A nanobody against the Hpt domain protein from Bythopirellula: reading an interface one replacement at a time

Target, the Hpt domain protein from Bythopirellula: MKSTYEASSVKQQHRTDMPDYDLNAALERLGGSRELLRDMIGFYLEDYTILLDRIEDAAEAGDPISLARSAHSLKGLASNFDATEVIEASDATTLAARKSVGLMPEKEIAALSHAASELAEHLQAELDDGEISE

Starting binder, a nanobody of 115 residues: QVQLVESGGGLVQAGGSLRLSCAASGFTSDINFMAWYRQAPGKEREWVAAIMWALGTTKYADSVKGRFTISRDNAKNTVYLQMNSLKPEDTAVYYCYVFNDGGYWGQGTQVTVSA

A model of the two together, with the target as the first chain:
Amino acid sequence: MKSTYEASSVKQQHRTDMPDYDLNAALERLGGSRELLRDMIGFYLEDYTILLDRIEDAAEAGDPISLARSAHSLKGLASNFDATEVIEASDATTLAARKSVGLMPEKEIAALSHAASELAEHLQAELDDGEISE
Amino acid sequence: QVQLVESGGGLVQAGGSLRLSCAASGFTSDINFMAWYRQAPGKEREWVAAIMWALGTTKYADSVKGRFTISRDNAKNTVYLQMNSLKPEDTAVYYCYVFNDGGYWGQGTQVTVSA
């Protein structure tokens, strides 16, 4: 169960705000460049909406090959940040698309869209907070 | 066997141009992005430019915006860096970097810009 904790410490039971992404590991892979990390976040924020649109278009067209390709590309973007929920939802969508016999995997697509949007909100917050400064 | 081969470095006068290339081979999965980094003597390695492979979106370090252009050839898994209006402070070893399931570095190519 998730609940908003206010200014009262008495309400804390279980931490549910741990990130499922890892900017420190991302920074190490980028050679310590905080400038590139900020730009990689910008890449994600621009591209994830385009890829989700392509996923939706492929589902409407009944095209599992295009669906799997776009989900795989979104996994690639999320992998820059070790964003486990997006990675897992992308893999689930890809697998379900490849097993499809005419029915598009609407549940998997919805889960992927939700996870990708949550990651975008968290990454935008990282930019706004200035935590990726030198 | 993953391999990155940089080429195109050399000596050029300030205001001149060079074009670097980096060919990637031996990958078993799709490339996520490719980037150029540089390291000047006595300085830390710094990022220069990157291109995301899925959509071809590009980003640049502020110090090179408007002067450098990154581009790609998907069929050859090759990335290019067109460097125009070169300055002595661009002198560095330029490294190609590729990310797919892991990160890989090239051996580097020297760019020297004389005053």

Hpt domains pass phosphoryl groups along bacterial signalling relays. Residues are numbered sequentially along each chain, so the nanobody numbers follow no antibody scheme.

The modelled site lies mostly on target helices. Its greasy part includes the target's Leu30, Leu36, Met40, Phe43, Ile50, Leu51 and Leu77; Glu35, Asp39 and Asp47 bring negative charge, and Arg29 and Asn80 add polar groups. On the binder, Phe33 (CDR1) lies against Leu30, Met40 and Asn80, Met52 (CDR2) against Met40, Phe43 and Leu77, and Leu55 (CDR2) against Asp47, Ile50 and Leu51. Phe99 (CDR3) covers Arg29, Ser79 and Asn80. The side chains of binder Asn32, Tyr37 and Tyr97 hydrogen-bond to the target's backbone at Gly76, Leu30 and Arg29.

Structures and outcomes here are all computed, not measured: each effect comes from comparing how a structure prediction model scores the interface before and after a change. The parent sequence is always the best design so far.

1. The first variant has two replacements, lysine in place of Met52 (CDR2) and glutamine in place of Phe99 (CDR3). It ranks far worse, and the parent sequence stays. In the parent, Met52 touches Met40, Phe43 and Leu77 of the target, while Phe99 covers Arg29, Ser79 and Asn80. The model finds no reliable placement for the variant, so its contacts cannot be compared. A charged lysine probably suits that greasy patch poorly, but the pair leaves the blame unassigned.

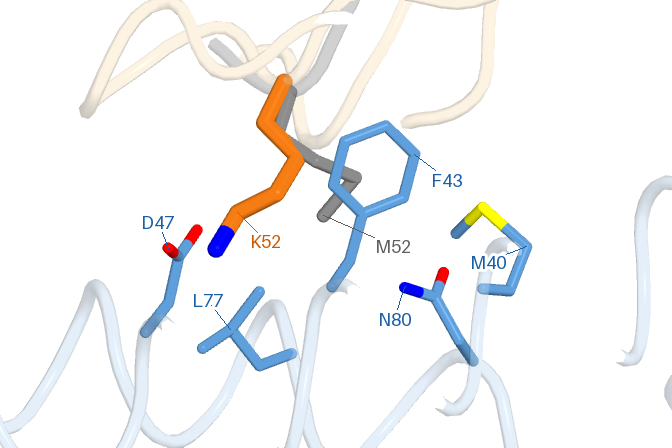
Lysine in place of Met52, laid onto the parent's pose near target residues Met40, Phe43 and Leu77, with the old side chain gray, the new one orange and the target blue. Only one of the repeated predictions is pictured each time, with dashes for its possible hydrogen bonds; a bond that most other predictions lack is treated as absent in the text.

2. Next comes serine in place of Asp30 (CDR1). The predicted effect is neutral, and the parent sequence is kept. Asp30 only grazes the target's His72, whereas Ser30 forms a hydrogen bond with it. That extra bond seems to add little, perhaps because one polar contact simply replaces another.

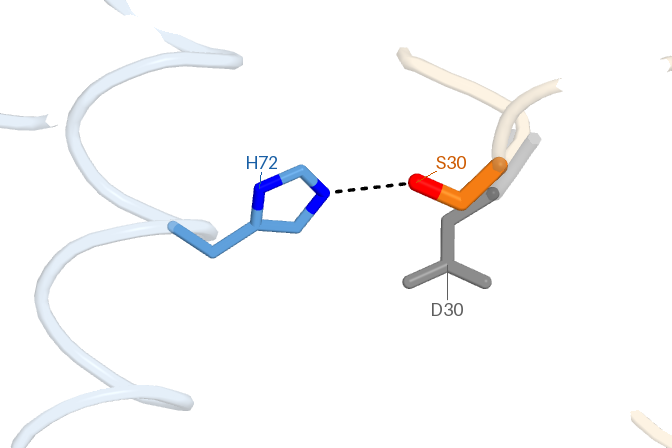
Serine in place of Asp30, beside the target's His72.

3. In CDR2, asparagine in place of Leu55 is disfavored by the calculation, so Leu55 remains. Leucine nestles against the target's Asp47, Ile50 and Leu51. With asparagine the pose becomes unreliable, which leaves no new contacts to read. The likely reason is polarity: asparagine is a poor match for Ile50 and Leu51.

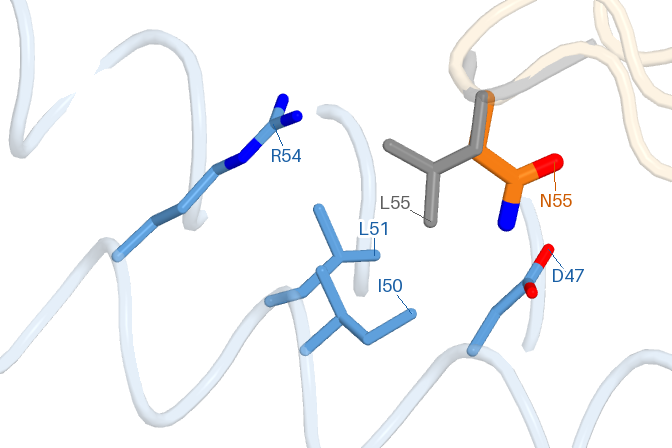
Asparagine in place of Leu55, laid onto the parent's pose near target residues Asp47, Ile50 and Leu51.

4. This variant combines tryptophan in place of Leu55 with leucine in place of Phe99. It ranks worse and is dropped. Both parent side chains touch the target, Leu55 at Asp47, Ile50 and Leu51, and Phe99 at Arg29, Ser79 and Asn80. The variant's placement is too uncertain to show what replaces those contacts. Tryptophan may be too large for the space leucine fills, though the two effects cannot be separated.

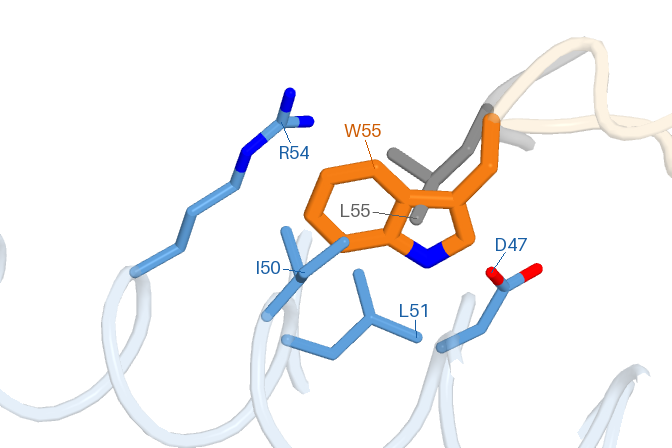
Tryptophan in place of Leu55, laid onto the parent's pose near target residues Asp47, Ile50 and Leu51.

5. Proline in place of Gly103 (CDR3) is predicted to be beneficial, and it joins the parent sequence. Gly103 makes no lasting contact with the target; Pro103 rests against Arg29. A plausible reason is that proline supplies a side chain where glycine has none.

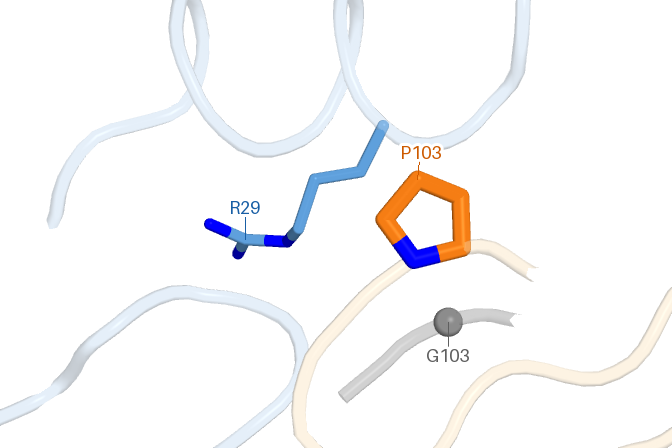
Proline in place of Gly103, beside the target's Arg29.

6. Glutamine in place of Lys59 (CDR2) brings a predicted loss, and lysine stays. Both side chains lie against the target's Asp39 and Phe43, but only Lys59 forms a salt bridge with Glu46. The missing charge is the visible difference, though contacts alone do not prove it is the cause.

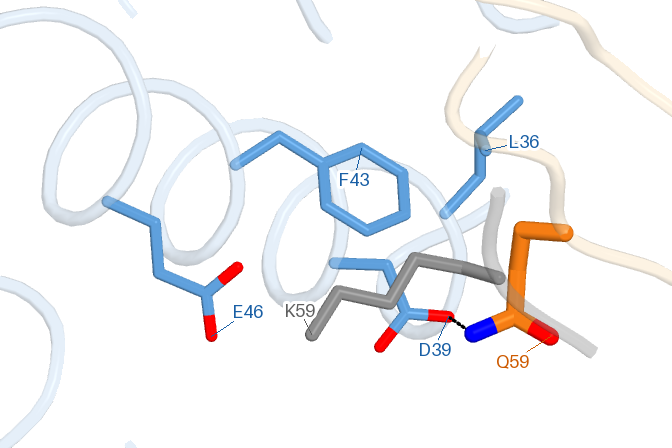
Glutamine in place of Lys59, near target residues Asp39, Phe43 and Glu46.

7. Two CDR2 replacements arrive together: phenylalanine in place of Leu55 and valine in place of Thr58. The variant ranks far worse, so neither is kept. Leu55 has its usual neighbors, Asp47, Ile50 and Leu51, while Thr58 makes only slight contact with Phe43. No trustworthy pose emerges for the variant. Phenylalanine is greasy but bulkier than leucine, which may be the difficulty; valine's share is unknown.

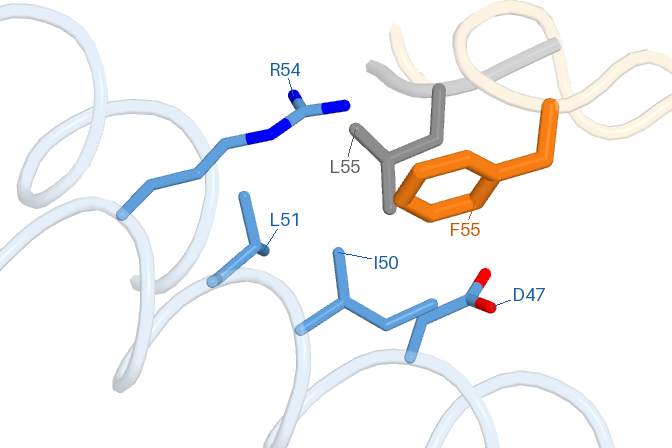
Phenylalanine in place of Leu55, near target residues Asp47, Ile50 and Leu51.

8. With tyrosine in place of Lys59, the predicted effect is strongly negative, and the parent sequence again stands. Lys59 contacts Asp39 and Phe43 and pairs with Glu46. Tyrosine cannot offer that positive charge, and its ring is bulky, but the model gives no dependable pose from which to tell what matters.

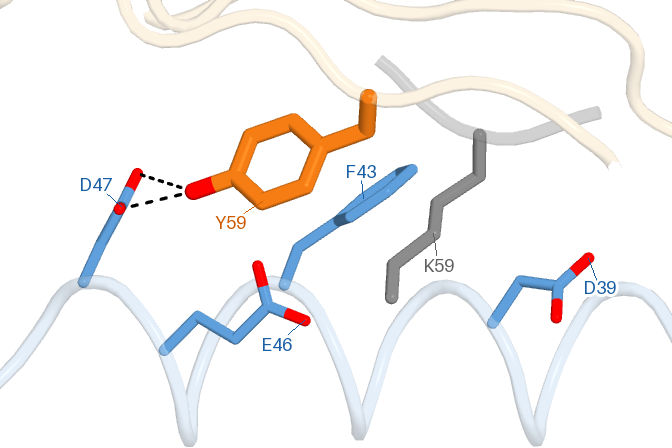
Tyrosine in place of Lys59, near target residues Asp39, Phe43 and Glu46.

9. Arginine in place of Phe33 (CDR1) is predicted to be strongly deleterious and is not carried forward. In the current parent, Phe33 sits against the target's Leu30, Leu36 and Met40. The variant has no reliable pose. Swapping an aromatic ring for a charged chain probably wastes this greasy surface.

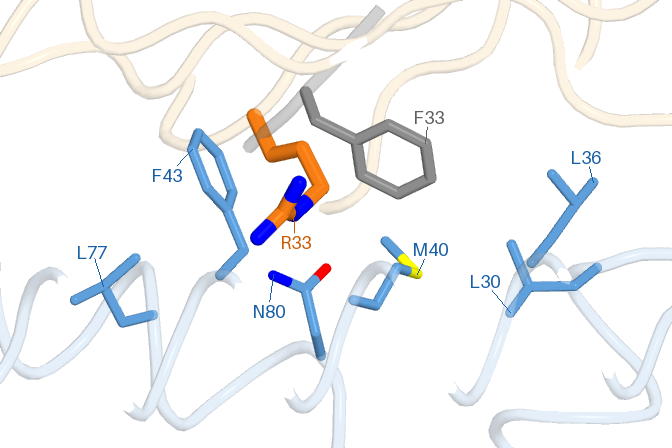
Arginine in place of Phe33, near target residues Leu30, Leu36 and Met40.

10. Serine in place of Thr57 (CDR2) is favored by the calculation and becomes part of the parent sequence. Before and after, residue 57 touches the target's Phe43 and hydrogen-bonds to Asp47. Serine keeps the hydroxyl and loses a methyl group, but the unchanged contacts do not explain the gain.

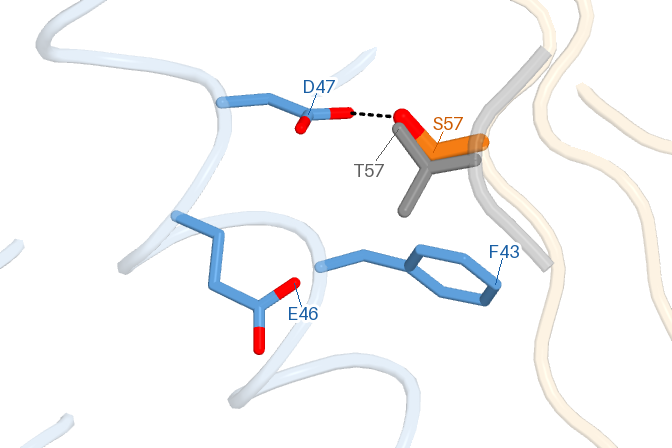
Serine in place of Thr57, near target residues Phe43 and Asp47.

11. Serine in place of Phe99, this time alone, ranks worse, and Phe99 is retained. Phenylalanine lies over the target's Arg29; serine instead hydrogen-bonds to Asn80, while binder Phe33 picks up contact with Leu36. These additions do not make up the difference, perhaps because the small serine cannot cover Arg29 as the aromatic ring does.

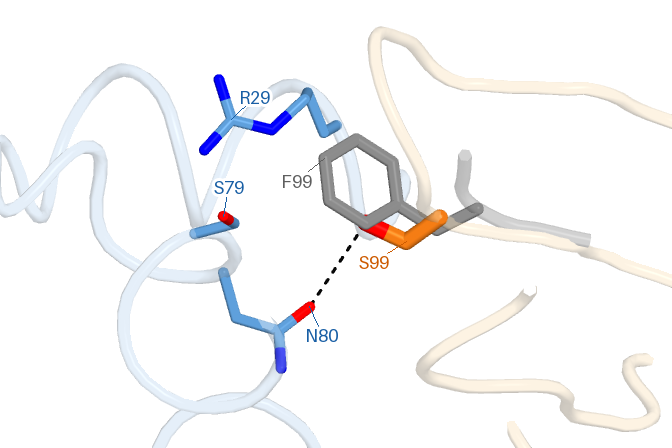
Serine in place of Phe99, near target residues Arg29, Ser79 and Asn80.

12. Another CDR2 pair follows: methionine in place of Ala54 and glycine in place of Lys59. The predicted gain is large, and both replacements enter the parent sequence. Residue 54 touches the target's Ser73 before and after. Gly59, by contrast, gives up the salt bridge to Glu46 and keeps only faint contact with Asp39 and Phe43. The contacts do not explain the gain, nor does this variant divide the credit.

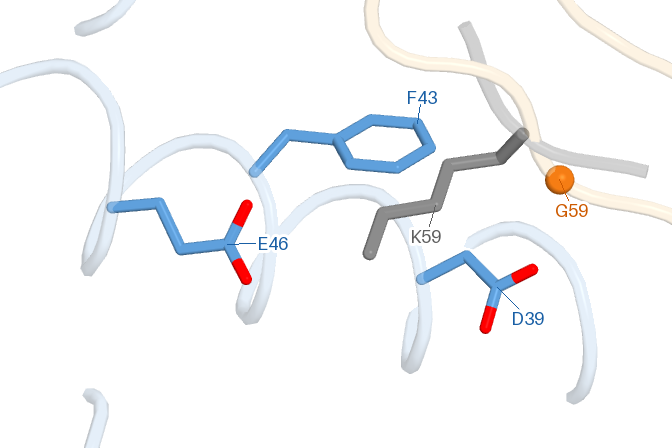
Glycine in place of Lys59, near target residues Asp39, Phe43 and Glu46.

13. Lysine in place of Gly59 restores the earlier residue while Met54 stays. This variant ranks far worse, so glycine is kept. Yet lysine recovers its contacts with Asp39 and Phe43 and its salt bridge to Glu46, and binder Tyr37, Ala50 and Phe99 gain contacts with Leu36, Phe43 and Asn80. The comparison isolates position 59: glycine is strongly preferred beside Met54, for reasons the contacts do not reveal.

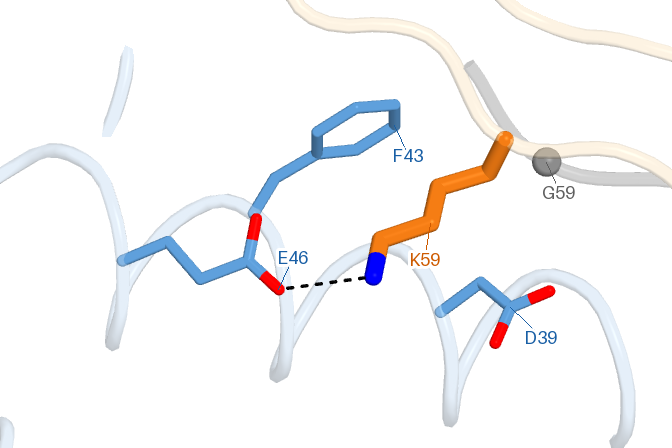
Lysine in place of Gly59, near target residues Asp39, Phe43 and Glu46.

14. Leucine in place of Asn100 (CDR3) ranks better and is carried forward. Neither side chain makes a steady contact with the target. Any benefit may therefore be indirect, for example through the loop itself, but the contacts offer no explanation.

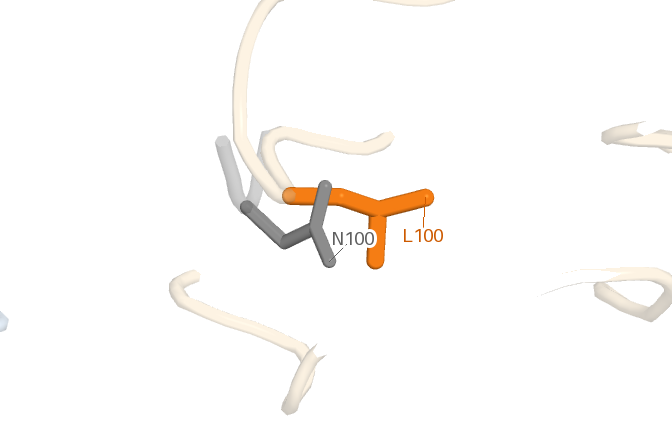
Leucine in place of Asn100, with no target residue close enough to be drawn.

15. Last, threonine in place of Phe33 is heavily disfavored by the calculation, leaving the parent sequence unchanged. Phe33 touches the target's Leu30, Met40 and Asn80. Threonine offers only a hydrogen bond to Asn80, and binder Asn32 loses its own bond to that residue. Threonine is probably too small to replace the ring's greasy contact.

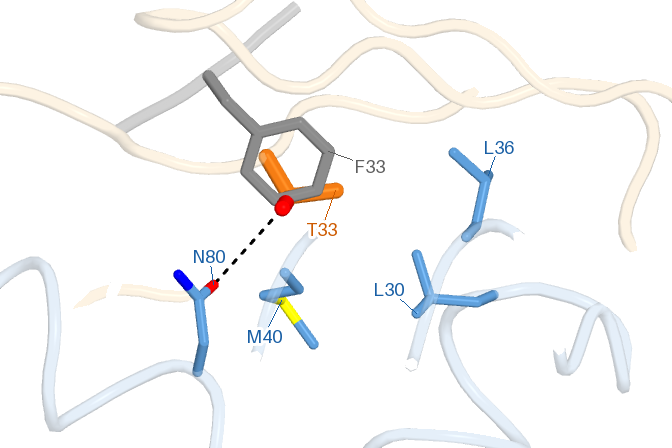
Threonine in place of Phe33, near target residues Leu30, Met40 and Asn80.

The overall best is therefore the variant from trial 14, which ranks far better than the starting binder. It carries Met54, Ser57, Gly59, Leu100 and Pro103, and its predicted interface is confident.

Final binder: QVQLVESGGGLVQAGGSLRLSCAASGFTSDINFMAWYRQAPGKEREWVAAIMWMLGSTGYADSVKGRFTISRDNAKNTVYLQMNSLKPEDTAVYYCYVFLDGPYWGQGTQVTVSA

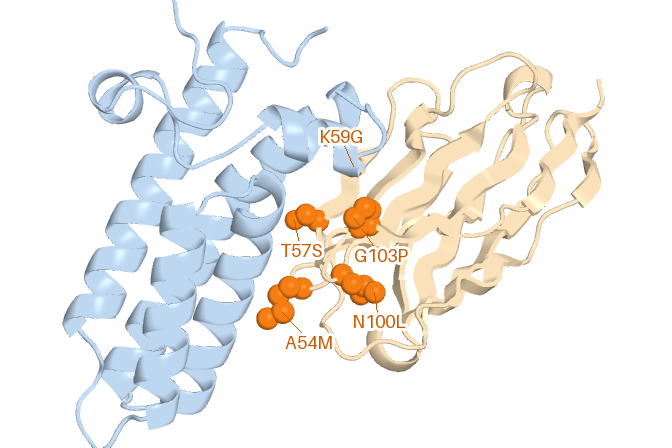
The whole final complex, with the target pale blue, the binder pale orange and the replaced side chains shown as orange spheres.

What this target wants from a binder, as far as the predictions show, is a greasy core with well-placed polar contacts around it. Position 33 favors a large aromatic side chain against Leu30 and Met40; arginine and threonine, each tested alone, both rank far worse. Position 55 favors leucine beside Ile50 and Leu51. Asparagine alone is worse there, while the bulkier tryptophan and phenylalanine fail only in company, so the case against them is weaker. Position 99 favors phenylalanine over serine at Arg29; glutamine and leucine were tried only in pairs. Met52 suits its greasy surroundings, but lysine's harm there is likewise not isolated.

At position 57, a small hydroxyl side chain keeps the bond to Asp47, with serine preferred to threonine. Proline at 103 and leucine at 100 are favored too, the latter without a contact to explain it. Position 30 tolerates aspartate or serine. Asn32, Tyr37, Trp47 and Tyr97 also hold modelled contacts, but no trial tests them.

Position 59 is the caution. Glutamine and tyrosine rank below lysine, yet glycine ranks far above lysine once Met54 is present, and Met54's own share is unresolved. The predictions favor avoiding charged or undersized replacements at the aromatic position 33 and polar ones at 55, and they warn against judging a design by its number of contacts or salt bridges.